# Reading a minibinder interface on nicotinate dehydrogenase subunit B

The surface we are covering on nicotinate dehydrogenase subunit B centres on a short, exposed strand, flanked by loops rich in proline and methionine and by a few acidic side chains. An 88-residue minibinder lays its third strand alongside the target's and rests its helix across the neighbouring loops. All structures and outcomes here are model predictions, and none has been checked by experiment.

The target sequence: MKKCYLVFSMLGILCISCNSPKQKEIAKAVVAKAEPNNIVDKVTRGQQLVASVGCNDCHSPKIMTDRGPEVDPDRRLSGHPSQENLPPYDKETAKSYVLFSMGLTAAVGPWGTSFAANLTPDETGIGNWSEAQFLKAIKEGKFKGMENTRPLLPPMPWTEYRNFPDEDLKAIFAYLKTIKPIDNVVPAAILATPQPLEAK

The starting binder: GKAEVKLELLEDGRLRLEVEHEGRVLKMMFLVDLPPEKRAKVKVSLIRIAVRKAKLLAKSWGYEFDAEALKSIKEEIEKAKAELEAKQ

Structure prediction before any mutation:
Amino acid sequence: MKKCYLVFSMLGILCISCNSPKQKEIAKAVVAKAEPNNIVDKVTRGQQLVASVGCNDCHSPKIMTDRGPEVDPDRRLSGHPSQENLPPYDKETAKSYVLFSMGLTAAVGPWGTSFAANLTPDETGIGNWSEAQFLKAIKEGKFKGMENTRPLLPPMPWTEYRNFPDEDLKAIFAYLKTIKPIDNVVPAAILATPQPLEAK
Amino acid sequence: GKAEVKLELLEDGRLRLEVEHEGRVLKMMFLVDLPPEKRAKVKVSLIRIAVRKAKLLAKSWGYEFDAEALKSIKEEIEKAKAELEAKQ
């Protein structure tokens, strides 16, 4: 019915009159309503990312089950337990192998010994971190996201995670601020001696 | 090309993984502090994690396995897992 366009083709002219103050106010209200739900979606996105990209593998202490080590739900993302010692190991082996603790929260390699950080919002974790500080830690590989600090150590794969869109890194941070705070002071990394390899 | 993979459960219970691809060698070992009777039951789960950790560790050194290498690593680890389960 092309003749209906003569009556409703003036709707095209009415679409031109969409510049009326009343129609602009309705459009602004719709946009404003869509904005208030972004915080819940952000935390949900962050939770999904954390579950998917391996943060729990290294940052969560484990309990032993019949299926092997599983994340301890009471200590999730709390980092290397301060009272957990590495089993004895041969220092010559550590020059060529990366050695993992069974819980995966500690690693030994050419860099020395590194311990997974406390990612919970406790003051011993990221509780006092800003969003910008978290992004700097991941995007620039800076320990605690500070300007004049050591790099993040292996096996933390910040060179892969830095490729996430900023919105995803912000979502991860938002999620981490919502989880149970857990008081755990992770041991300081033990850096390898700077001496040359040929100093045998 | 294909990666060469060696996966071995040592007599003291440590799990050792070595991956060689295009002249690069990645060597990993899981330190186990369990009584001997518990070691066999839990090592299979560590093997499932090993592929992801090998990939991430290689990337931290500026090397990325191509798709063929990753497939061969996964296949060799699944074979080693099946062999470990059969011995138990």

## The paired strands and the loop beyond

We begin with binder substitutions L26→F and M29→E. L26 has no lasting target contact, while M29 touches target T93, Y97 and L99 and makes backbone hydrogen bonds with V98 and F100. The design ranks better, and we keep both changes. E29 retains the backbone bonds and the L99 contact, and F26 stays off the interface. Strand pairing evidently tolerates a different side chain here, but the contacts do not explain the gain.

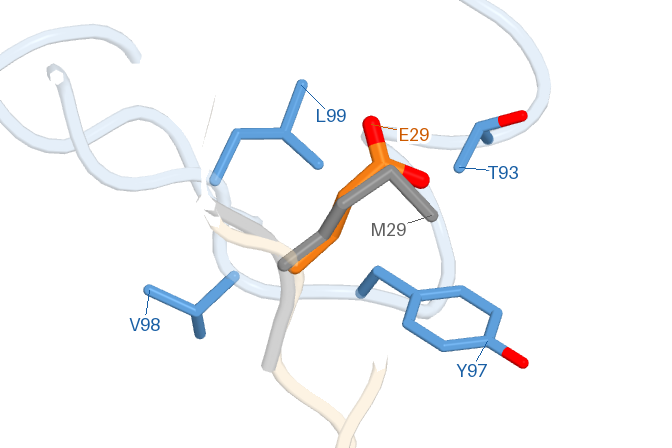
M29→E beside target T93, Y97, V98 and L99, with the old side chain gray, the new one orange and target residues blue. The close-ups each come from a single predicted structure, whose polar contacts are dashed; the text counts only contacts that most of the models share.

Next come K27→L and W61→L. Binder K27 lies against target S96 and Y97 and pairs its backbone with V98; W61, on the helix, meets target V98, W111 and P154. This ranks far worse than the best design so far. No reliable binding arrangement emerges, so either lost side chain could be responsible.

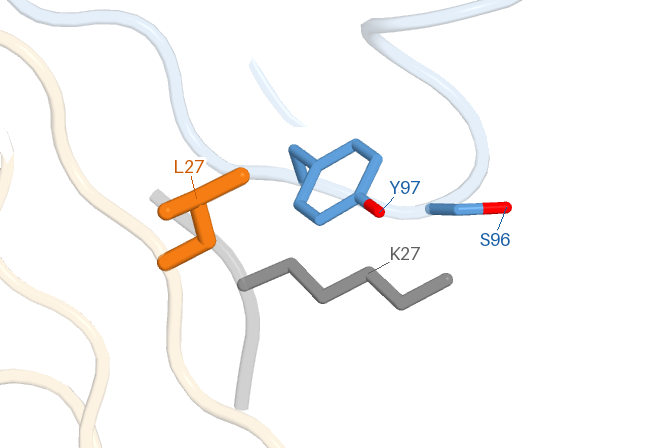
K27→L beside target S96 and Y97.

Now take L34→F and L57→Y, where the binder's leucines touch target M102 and V98, respectively. Together they are expected to hurt. F34 adds target M64, and Y57 still reaches V98. The rings may fit less comfortably than the leucines, although the contacts show no clear cause.

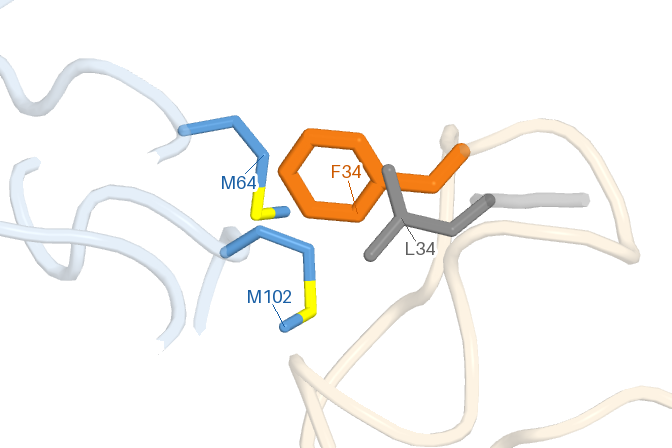
L34→F with target M64 and M102.

Staying in the loop, we try L31→D and L34→M. Binder L31 nestles among target P87, Y89, L99 and F100, with a backbone bond to F100, and L34 touches M102. The design ranks far worse, and its placement becomes uncertain. Burying aspartate's charge among nonpolar groups is a plausible cause, though M34 may contribute.

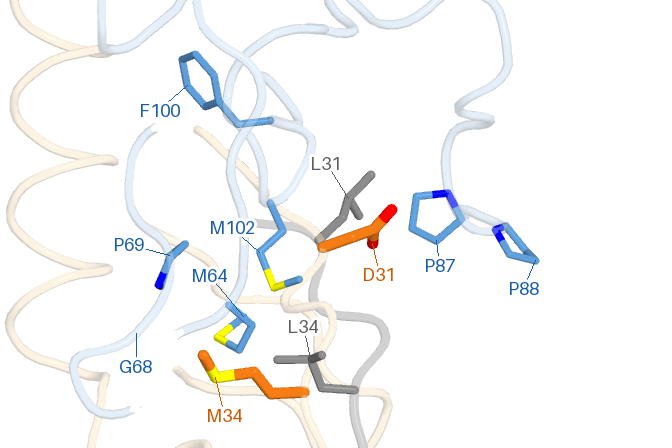
L31→D and L34→M, overlaid on the earlier pose near target P87, F100 and M102.

L31→Y revisits that cluster, alongside K59→Q, whose lysine touches target E160 and has a backbone hydrogen bond to T159. The pair ranks worse. Q59 preserves both interactions. Y31 keeps target P87 and the F100 backbone bond but loses its packing with Y89, L99 and F100, while other contacts rearrange. Tyrosine probably fits this hollow poorly.

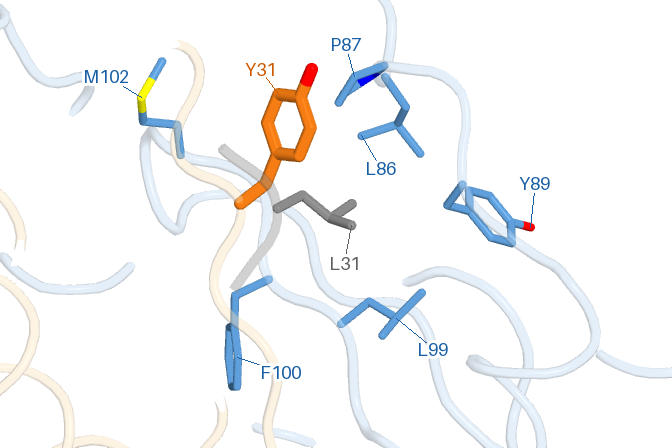
L31→Y among target P87, Y89, L99 and F100.

Back on the strands, consider E18→M and K27→E. Binder E18 hydrogen-bonds to target Y97, and K27 lies against S96 and Y97. These substitutions are expected to hurt badly, leaving no trustworthy pose. Methionine cannot replace that hydrogen bond, and glutamate reverses the charge at 27; either could matter.

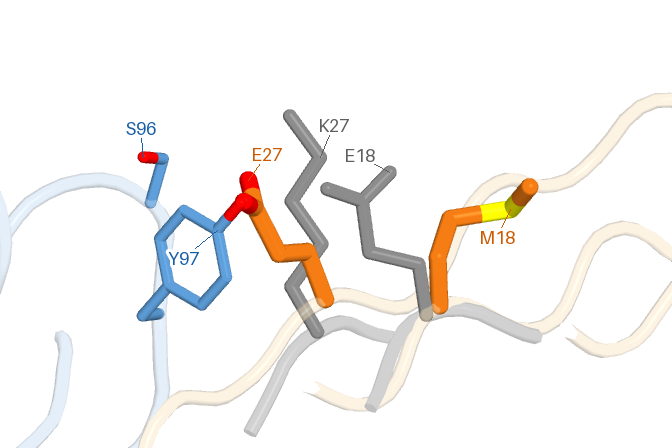
K27→E and E18→M, overlaid on the earlier pose beside target S96 and Y97.

## The helix and the edges of the site

On the helix we make R52→Y and L56→G. Binder R52 forms a salt bridge with target D57, while L56 only grazes P155, P157 and Y161. The result ranks worse. Neither new residue holds a target contact, and binder I49 and S60 lose contacts too. The missing charge may matter, as may glycine's tendency to loosen a helix.

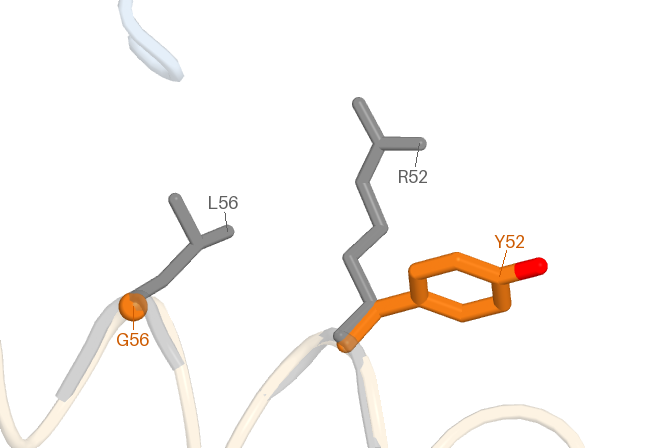
R52→Y and L56→G, with the old binder overlaid on the new pose and no target residue close enough to draw.

What about L46→Y with W61→F? Binder L46 has no persistent partner at this point, and W61 sits against target V98, W111 and P154. This design ranks better and becomes our reference. Y46 reaches target M102, while F61 settles against P110 and W111. A ring meeting methionine's flexible, nonpolar side chain may help, though we cannot divide the credit.

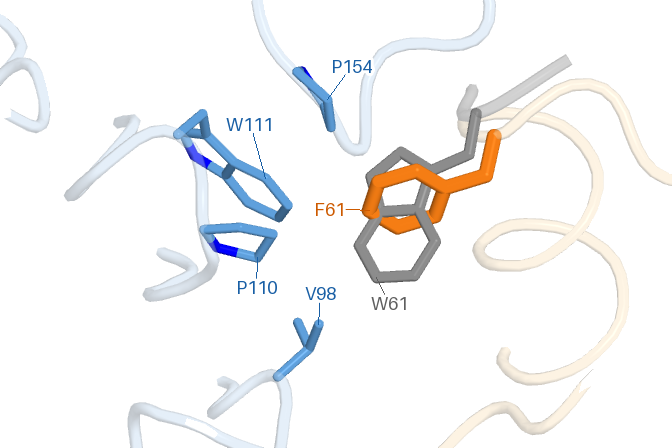
W61→F with target V98, P110, W111 and P154.

R16→E and E18→T alter the binder's second strand, where both original residues lean on target Y97 and E18 hydrogen-bonds to it. The ranking is far worse, with no dependable placement. The shorter side chains may fail to enclose the tyrosine.

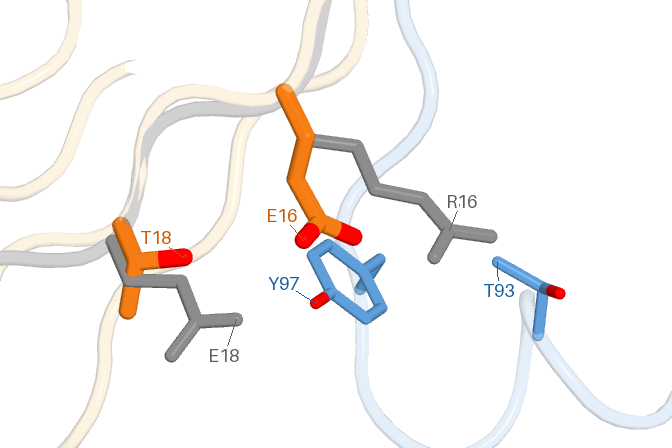
R16→E and E18→T, overlaid on the earlier pose near target T93 and Y97.

The next design combines Y46→K and R52→H. Binder Y46 touches target M102, and R52 pairs with D57. We expect this to hurt greatly, and the binding geometry is unresolved. Lysine brings charge to a largely nonpolar patch, while histidine is a short, mostly neutral stand-in for arginine.

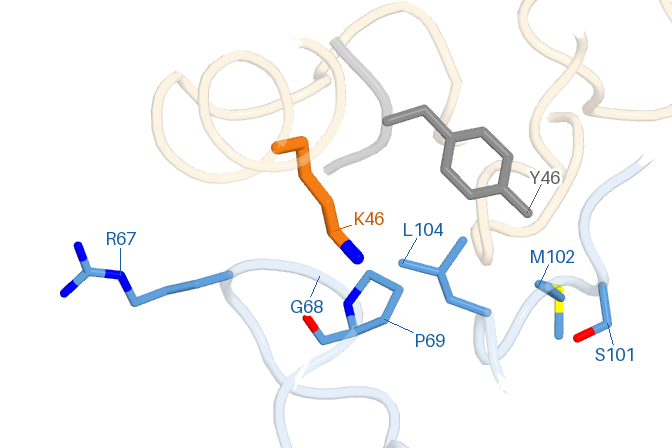
Y46→K, overlaid on the earlier pose near target P69, M102 and L104.

With K41→E and R52→E, we change binder residues that form salt bridges to target D66 and D57, respectively. The design ranks worse. Neither glutamate keeps a target contact, although binder K53 now pairs with D57. Repulsion from the aspartates is the likely explanation.

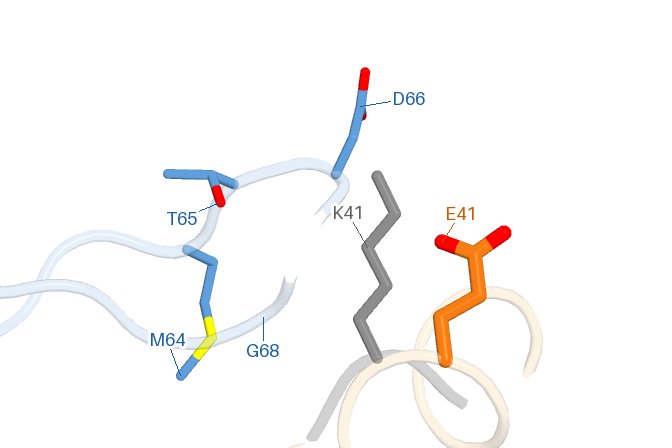
K41→E near target M64, T65, D66 and G68.

We turn to I49→W and A58→L. Binder I49 touches target L104, and A58 has no regular contact. The pair is expected to help, and both are carried forward. The pose shifts: W49 spans target P69 and L104, binder S45 hydrogen-bonds to the D66 backbone, and L58 stays off the target. Tryptophan's broad face may fill the space better. Notice that binder R52 loses its salt bridge, so that link appears dispensable in this pose.

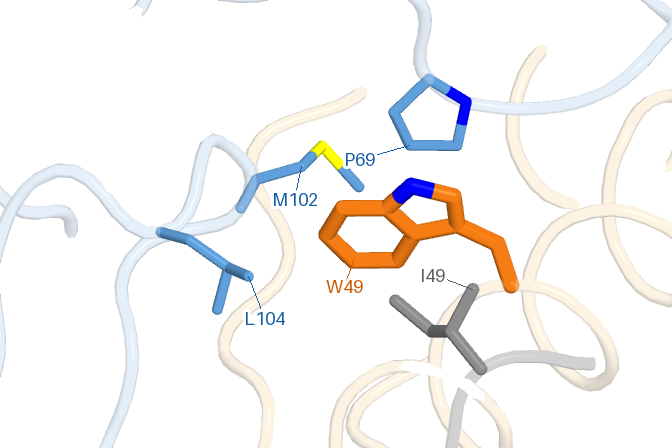
I49→W with target P69, M102 and L104, the old binder overlaid on the new pose.

## Around target F100 and the proline-rich loops

Here we pair F30→Y with L31→E. Binder F30 contacts target F100 and L104, and L31 occupies the hollow beside P87, Y89, L99 and F100. This ranks far worse than the best design so far and yields no convincing pose. Both substitutions bring polar groups into oily surroundings, which probably carries a cost.

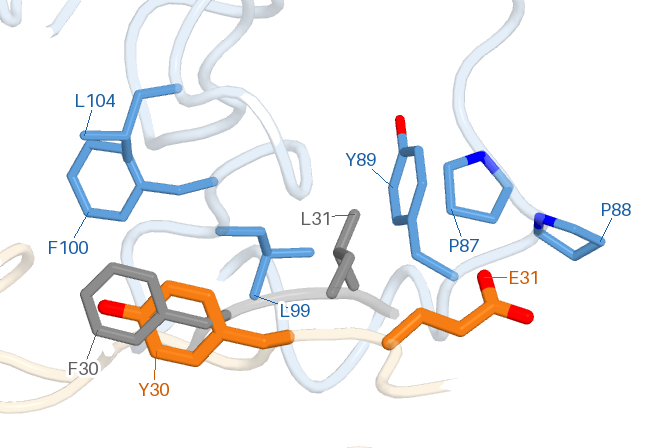
L31→E and F30→Y, overlaid on the earlier pose near target P87, Y89, F100 and L104.

Toward the helix's end come S60→A and F61→L. Binder S60 touches target P155 and hydrogen-bonds to its backbone; F61 contacts V98, F100, W111, P154 and P155. The design ranks better, so we adopt both. A60 lies against target P155 and P157, and L61 retains V98, W111 and P155. Alanine favors helices and suits nonpolar proline rings, which may outweigh the lost bond. Leucine's acceptability at 61 also casts suspicion on K27→L in the earlier pairing, although the background differs.

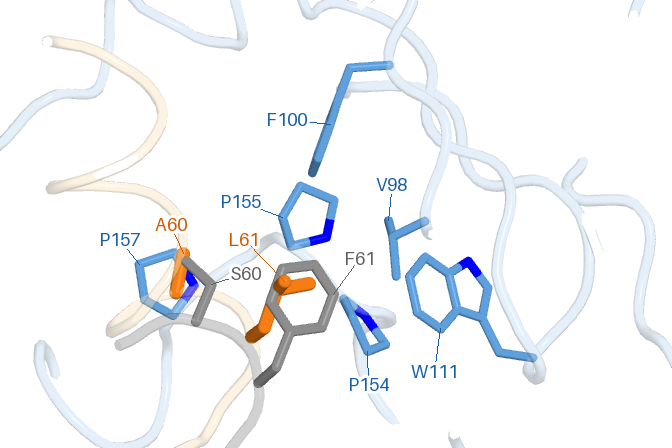
F61→L and S60→A with target V98, W111, P155 and P157.

Now E18→M returns, with L61→D. Binder E18 hydrogen-bonds to target Y97, and L61 sits among V98, W111 and P155. The combination is expected to hurt severely. With no credible pose, we can only infer that removing the hydrogen bond, burying a carboxylate, or both are unfavorable.

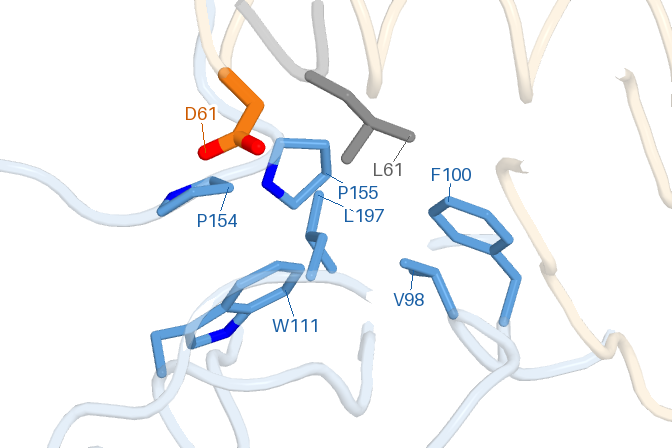
L61→D, overlaid on the earlier pose near target V98, F100, W111 and P155.

Consider L31→S with K41→H. Binder L31 contacts target P87, L99 and F100, and K41 forms a salt bridge with D66. This design ranks far worse. S31 hydrogen-bonds to the F100 backbone but gives up the nonpolar packing, and H41 makes a hydrogen bond to D66 in place of the salt bridge. Binder R16 and Y46 also lose contacts. Hydrogen bonds seem poor compensation for an emptied hollow and a lost ion pair.

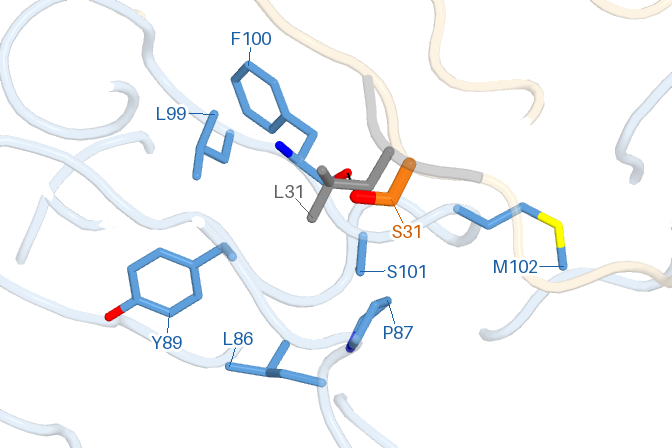
L31→S among target P87, Y89, L99 and F100.

## What this surface asks of a binder

The best design overall carries L26→F, M29→E, L46→Y, I49→W, A58→L, S60→A and W61→L. It ranks far better than the start, with a confidently predicted interface.

Its sequence: GKAEVKLELLEDGRLRLEVEHEGRVFKMEFLVDLPPEKRAKVKVSYIRWAVRKAKLLLKALGYEFDAEALKSIKEEIEKAKAELEAKQ

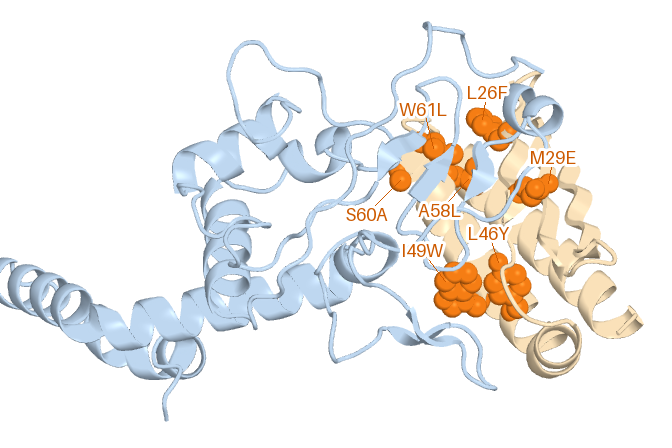
The final complex, with the target pale blue, the binder pale orange and side chains that differ from the start as orange spheres.

Because substitutions always come in pairs, preferences at single positions remain inferences. The predictions favor backbone pairing of binder residues 27, 29 and 31 with target V98 and F100, and long, polar R16, E18 and K27 around target Y97. They favor F30 against target F100 and L104, and leucine at binder 31, where every design with a charged, small polar or aromatic replacement ranks lower.

Along the binder's helix, they favor aromatics at 46 and 49 over target P69, M102 and L104, alanine at 60 against the prolines, and a hydrophobic residue such as leucine at 61 beside target V98 and W111. Positive side chains suit the acidic rim, with binder K41 facing target D66 and K53 facing D57. The changes to avoid, on these predictions, are charges in the nonpolar patches, acids opposite the aspartates, and loss of the polar side chains around target Y97.